User: What surface does this nanobody cover on its target, the LPS-assembly lipoprotein from Alsobacter?

Target sequence: MSSSESFSRAARAAMLLGALALPLGGCLRPMYGEAKLGGGSVEAGLKGIVIDEVQDRLGHYLVEELRFELNGSGQQAPPRYRLSMTATENVQATIVNTTTGRATAATILATVNFTLTEIASKREVFKGTAFASASYDRSPDRFAALRAARDAEIRIAKTLAEQLRTRIGAKLATGT

Starting nanobody: EVQLVESGGGLVQAGGSLRLSCVASGISIGDDVIAWYRQPPGNERDWVATILGRRTFLADSVKGRFTVSRDNAKNTLYLQMNSLEPEDTATYYCWDGDRNIWGQGTLVTVSS

Reply: It covers the target's strand residues Val50 and Ile51, the Gln75–Pro79 loop, and loop residues Ile119, Ala120 and Lys122, near helical Arg67. Numbering is sequential along each chain. All structures and binding outcomes here are computed, not measured.

User: The starting nanobody is the template. The first trial is Leu58→Tyr + Asp98→Tyr. In CDR2, Leu58 grazes target Gln76; in CDR3, Asp98 forms a salt bridge with target Lys122.

Reply: Predicted binding is essentially unchanged, so the template stays. Tyr58 still grazes Gln76, while Tyr98 rests against target Ala120 and Ser121. The pose shifts, and binder Asp60 loses its hydrogen bond to Gln76's backbone. New packing may offset the lost polar contacts.

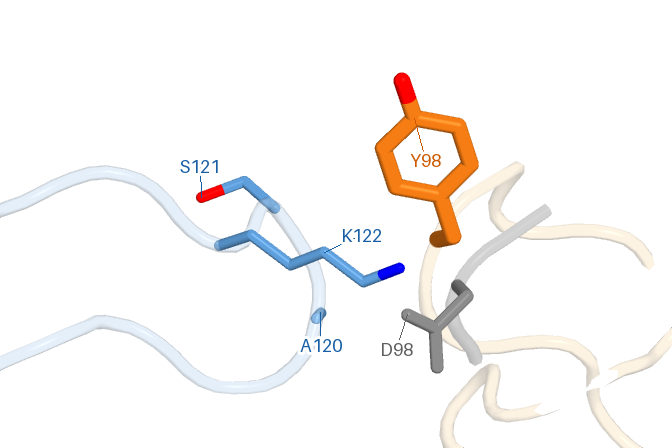
Asp98→Tyr near target Ala120, Ser121 and Lys122, with the old side chain gray, the new orange and target residues blue. These views use one predicted model apiece and draw its polar contacts as dashes; only those that persist from model to model count as bonds in the text.

User: What about Arg55→Gly + Leu58→His + Trp95→Asp? Arg55 hydrogen-bonds to target Ile51's backbone, Leu58 brushes Gln76, and Trp95 contacts target Ala120.

Reply: This is predicted to weaken binding, and no reliable pose emerges. Removing two large contacting side chains may be responsible.

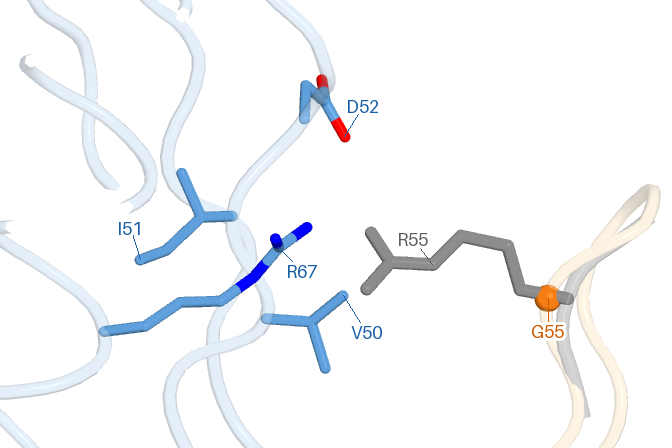
Arg55→Gly on the template's pose, near target Val50, Ile51, Asp52 and Arg67.

User: And Leu58→Tyr + Asp98→Thr, at the same contacts with target Gln76 and Lys122?

Reply: Expected affinity is sharply reduced, with no dependable pose. Only position 98 differs from the first trial, so threonine probably supplies neither aspartate's charge nor tyrosine's broad packing surface.

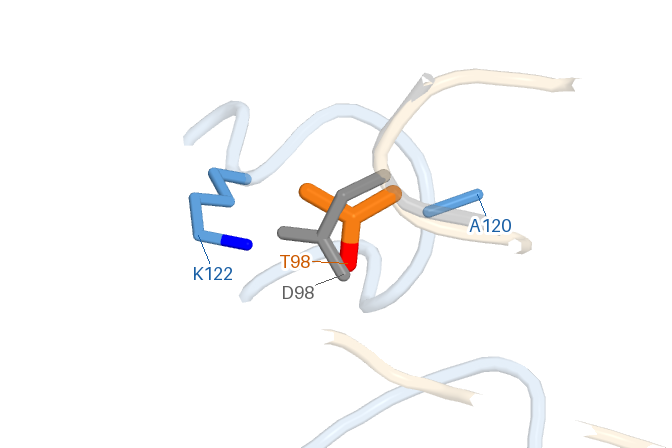
Asp98→Thr on the template's pose, near target Ala120 and Lys122.

User: Next is Thr50→Ser + Leu52→Tyr in CDR2. Thr50 touches target Pro79; Leu52 touches target Val50 and Ile119.

Reply: The pair is predicted to strengthen binding and becomes the template. Ser50 keeps Pro79. Tyr52 lies against target Val50 and Arg82 and hydrogen-bonds to target Asp52 and Arg82. The pose shifts: binder Asp98 now pairs with Arg82, Val33 reaches Pro79 and Arg55 meets Arg67, while Phe57 loses Val50 and Pro79, and Asp60 loses its Gln76 bond. Tyrosine's ring and hydroxyl plausibly suit this partly greasy, partly charged patch, though neither substitution is isolated.

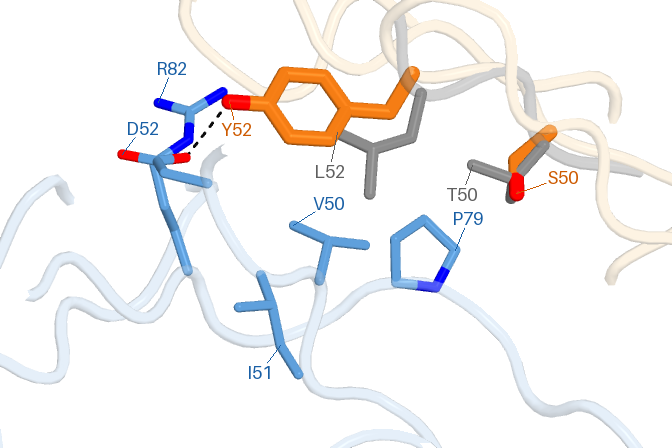
Leu52→Tyr + Thr50→Ser, with the old binder laid onto the new pose, near target Val50, Asp52, Pro79 and Arg82.

User: How does Tyr52→Leu + Asn100→Asp fare? Tyr52 makes those new contacts, and Asn100 sits against target Ala120.

Reply: It is predicted to weaken binding greatly, leaving the pose uncertain. Leucine cannot make tyrosine's hydrogen bonds, and a charge beside nonpolar Ala120 may also cost something.

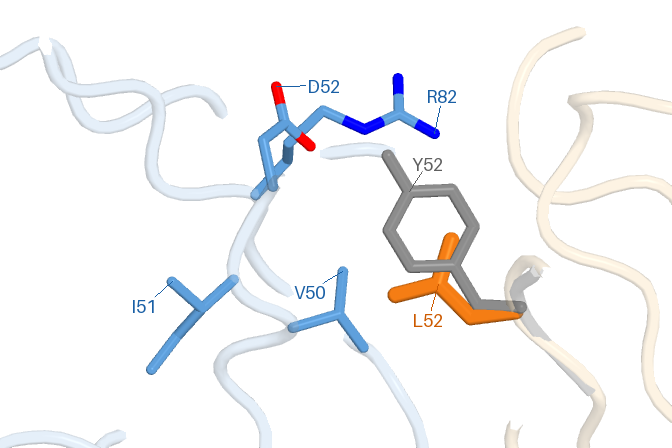
Tyr52→Leu on the template's pose, near target Val50, Asp52 and Arg82.

User: Tyr52→Phe + Phe57→Leu? Tyr52 bonds to target Asp52 and Arg82, and Phe57 leans on target Gln76.

Reply: A large reduction in affinity is expected, without a trustworthy pose. Phenylalanine lacks only the hydroxyl, suggesting that group matters, but losing the ring at 57 could contribute.

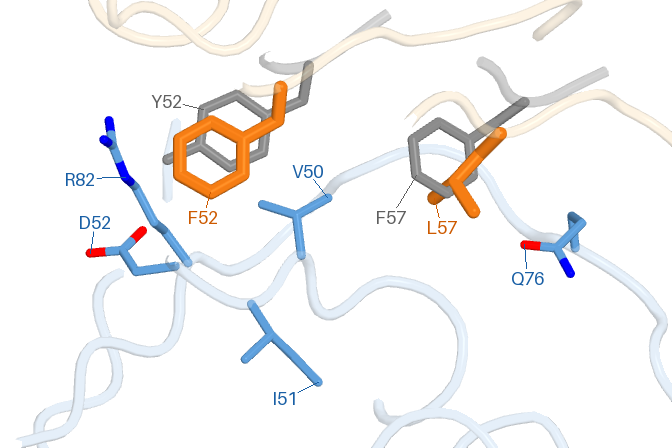
Tyr52→Phe + Phe57→Leu near target Val50, Asp52, Gln76 and Arg82.

User: Consider Leu58→Met + Asp98→Asn. Leu58 now makes a backbone hydrogen bond with target Gln76, and Asp98 bridges to target Arg82.

Reply: Predicted binding weakens substantially, and placement is unclear. Methionine could keep a backbone bond, so neutralizing the salt bridge is the likelier cause.

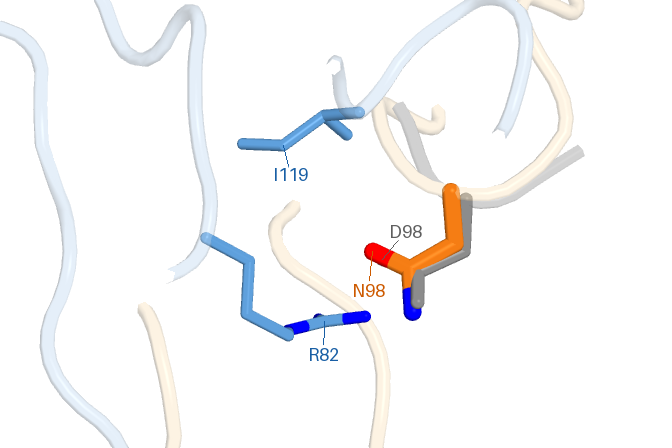
Asp98→Asn on the template's pose, near target Arg82 and Ile119.

User: Then Tyr52→Arg + Arg55→His + Leu58→Asn, whose current partners include target Arg82, Arg67 and Gln76, respectively?

Reply: Together they are expected to reduce affinity steeply, with no settled pose. Arg52 would bring positive charge beside Arg82, one possible cause among three substitutions.

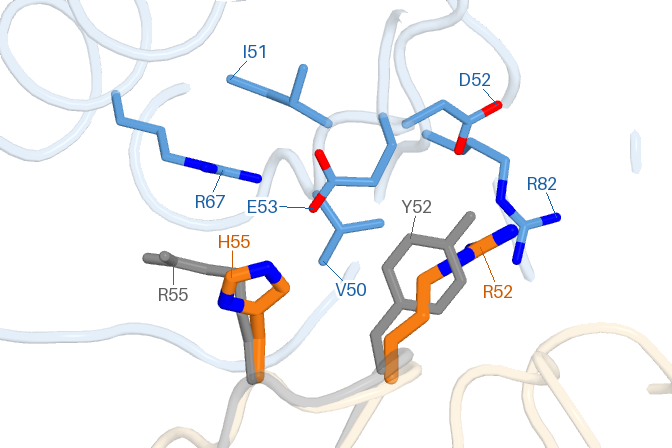
Tyr52→Arg + Arg55→His on the template's pose, near target Asp52, Arg67 and Arg82.

User: What of Tyr52→Trp + Asp98→Asn? Both current residues engage target Arg82.

Reply: The prediction is much weaker binding and no credible pose. Losing both the hydroxyl and the negative charge probably leaves Arg82 poorly partnered.

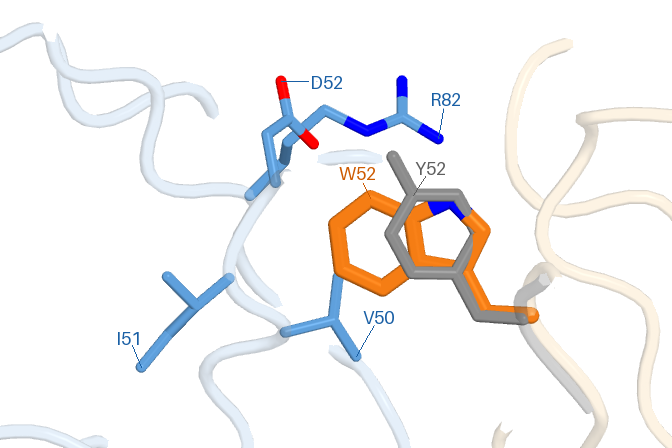
Tyr52→Trp on the template's pose, near target Val50, Asp52 and Arg82.

User: Now Ile34→Met + Leu58→Tyr. Ile34, in CDR1, has no steady target contact; Leu58 has its backbone bond with target Gln76.

Reply: These are expected to enhance affinity, and both enter the template. Met34 makes no steady contact either, and Tyr58 keeps the same bond, so the contacts do not explain the gain.

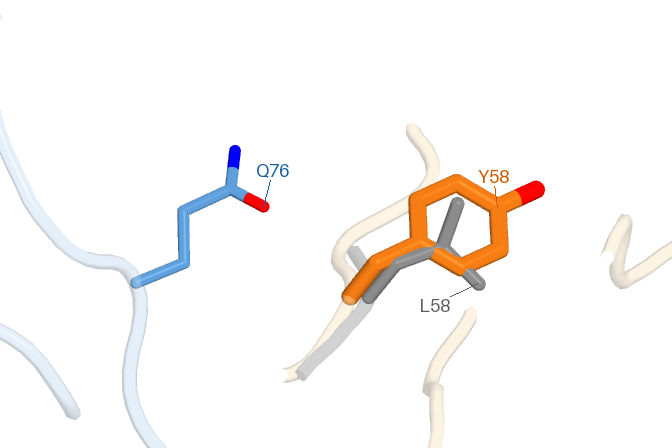
Leu58→Tyr beside target Gln76.

User: And Ile29→Leu + Tyr52→Trp? Ile29 lacks a steady contact; Tyr52 here touches target Val50 and hydrogen-bonds to target Asp52.

Reply: Binding is predicted to weaken severely, with the pose unresolved. Binder Asp98 is retained this time, so suspicion falls on tryptophan's bulk and missing hydroxyl, although Leu29 could alter CDR1.

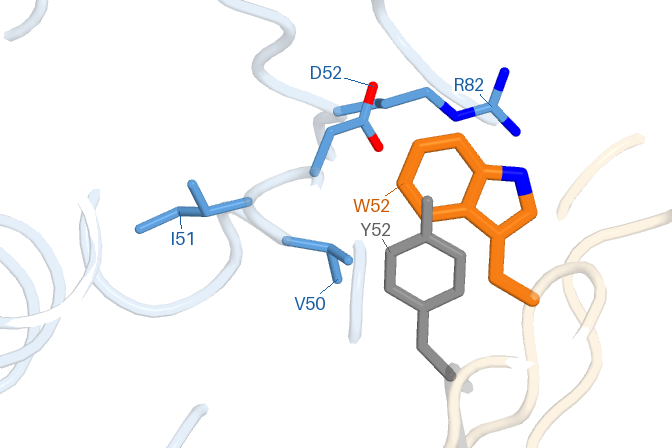
Tyr52→Trp near target Val50, Asp52 and Arg82.

User: Arg55→Lys + Tyr58→Phe + Gly97→Gln? Arg55 rests on target Arg67, Tyr58 bonds to Gln76, and Gly97 skims target Ile119 and Ala120.

Reply: Expected affinity drops heavily, and no pose is convincing. The first two substitutions are conservative; glutamine may crowd the target or restrict a turn that glycine allows.

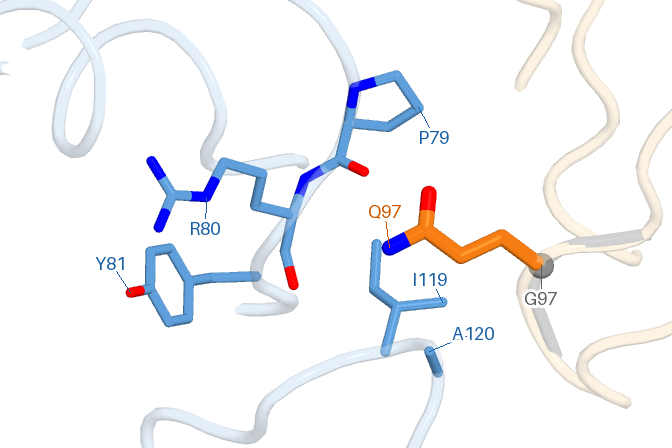
Gly97→Gln on the template's pose, near target Pro79, Ile119 and Ala120.

User: How about Ser50→Leu + Tyr52→Ile? Ser50 contacts target Pro79; Tyr52 contacts target Val50 and Asp52.

Reply: They are predicted to weaken binding markedly, with no firm pose. Leucine may be too large beside Pro79, and isoleucine's side chain cannot hydrogen-bond.

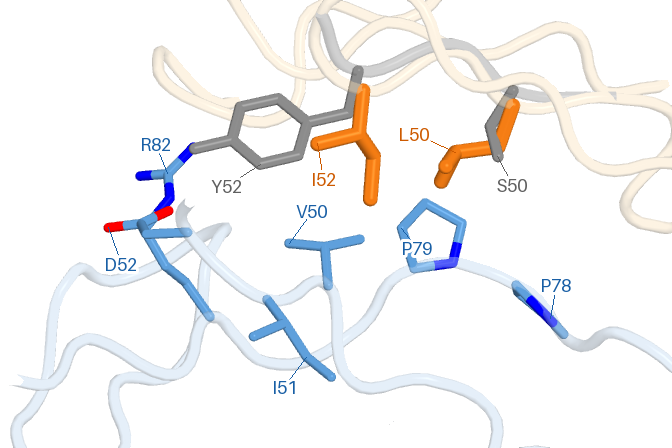
Ser50→Leu + Tyr52→Ile on the template's pose, near target Val50, Asp52, Pro79 and Arg82.

User: Tyr52→Asp + Gly97→Ala? The tyrosine meets target Val50 and Asp52; the glycine lightly touches target Ile119 and Ala120.

Reply: Affinity is expected to fall a long way, and the pose is doubtful. The new aspartate gives up ring packing and may repel the target's Asp52; alanine might also strain CDR3.

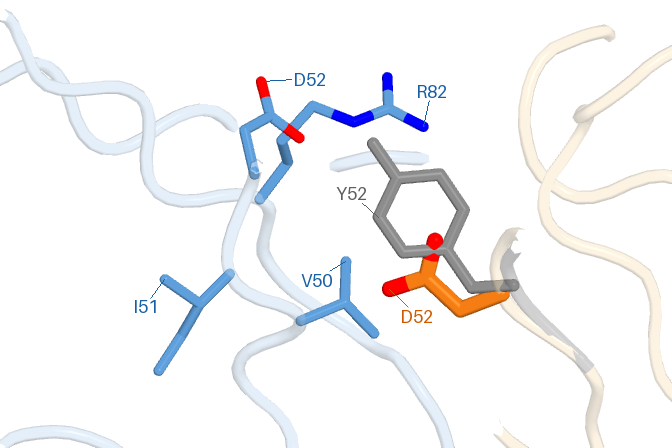
Tyr52→Asp on the template's pose, near target Val50, Asp52 and Arg82.

User: And Gly30→Asp + Arg55→Lys + Phe57→Tyr? Gly30 has no steady contact, Arg55 touches the like-charged target Arg67, and Phe57 touches target Gln76.

Reply: The combination is predicted to strengthen binding and becomes the template. Asp30 has no steady partner, Lys55 still lies against Arg67, and Tyr57 adds target Val50 to its Gln76 contact. That packing may help, though credit cannot be divided. Lys55's presence suggests it is not the sole cause of the earlier loss with Gln97.

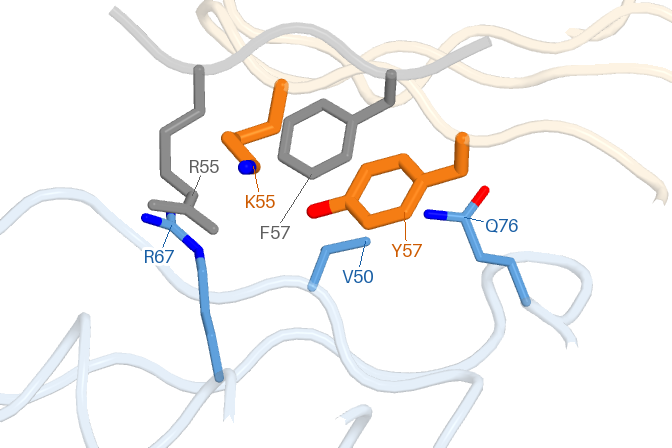
Arg55→Lys + Phe57→Tyr near target Val50, Arg67 and Gln76.

User: Which design is best overall?

Reply: This last template, predicted to bind far more strongly than the start, with moderate confidence in its interface. It carries Asp30, Met34, Ser50, Tyr52, Lys55, Tyr57 and Tyr58.

Final nanobody: EVQLVESGGGLVQAGGSLRLSCVASGISIDDDVMAWYRQPPGNERDWVASIYGRKTYYADSVKGRFTVSRDNAKNTLYLQMNSLEPEDTATYYCWDGDRNIWGQGTLVTVSS

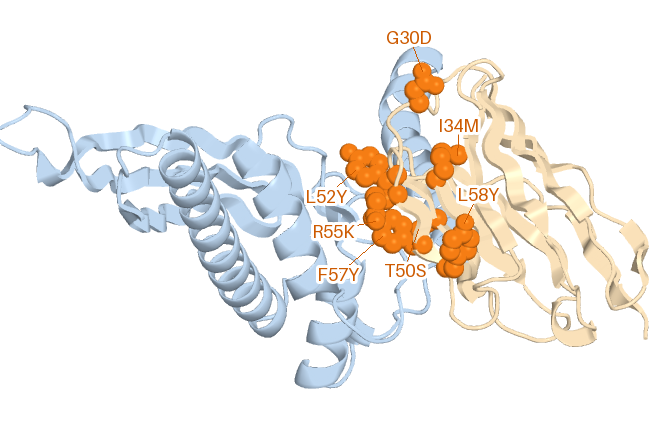
The final complex, target pale blue and binder pale orange, with side chains that differ from the start as orange spheres.

User: What does this target want from a binder?

Reply: The predictions favor tyrosine at binder position 52, packing against target Val50 and hydrogen-bonding to target Asp52 and Arg82, with aspartate at 98 pairing with Arg82. Binder Arg54 adds a salt bridge to target Glu53. Along the target's Gln75–Pro79 loop, they favor aromatic Trp47 and Tyr57, small Ser50, a backbone bond from position 58, and polar Asp60 beside Gln75. Binder Val33 and Asn100 cover target Ile119 and Ala120.

They disfavor replacing Tyr52, neutralizing Asp98 with a small polar residue, and enlarging Ser50 or Gly97, although each was tried only alongside other substitutions.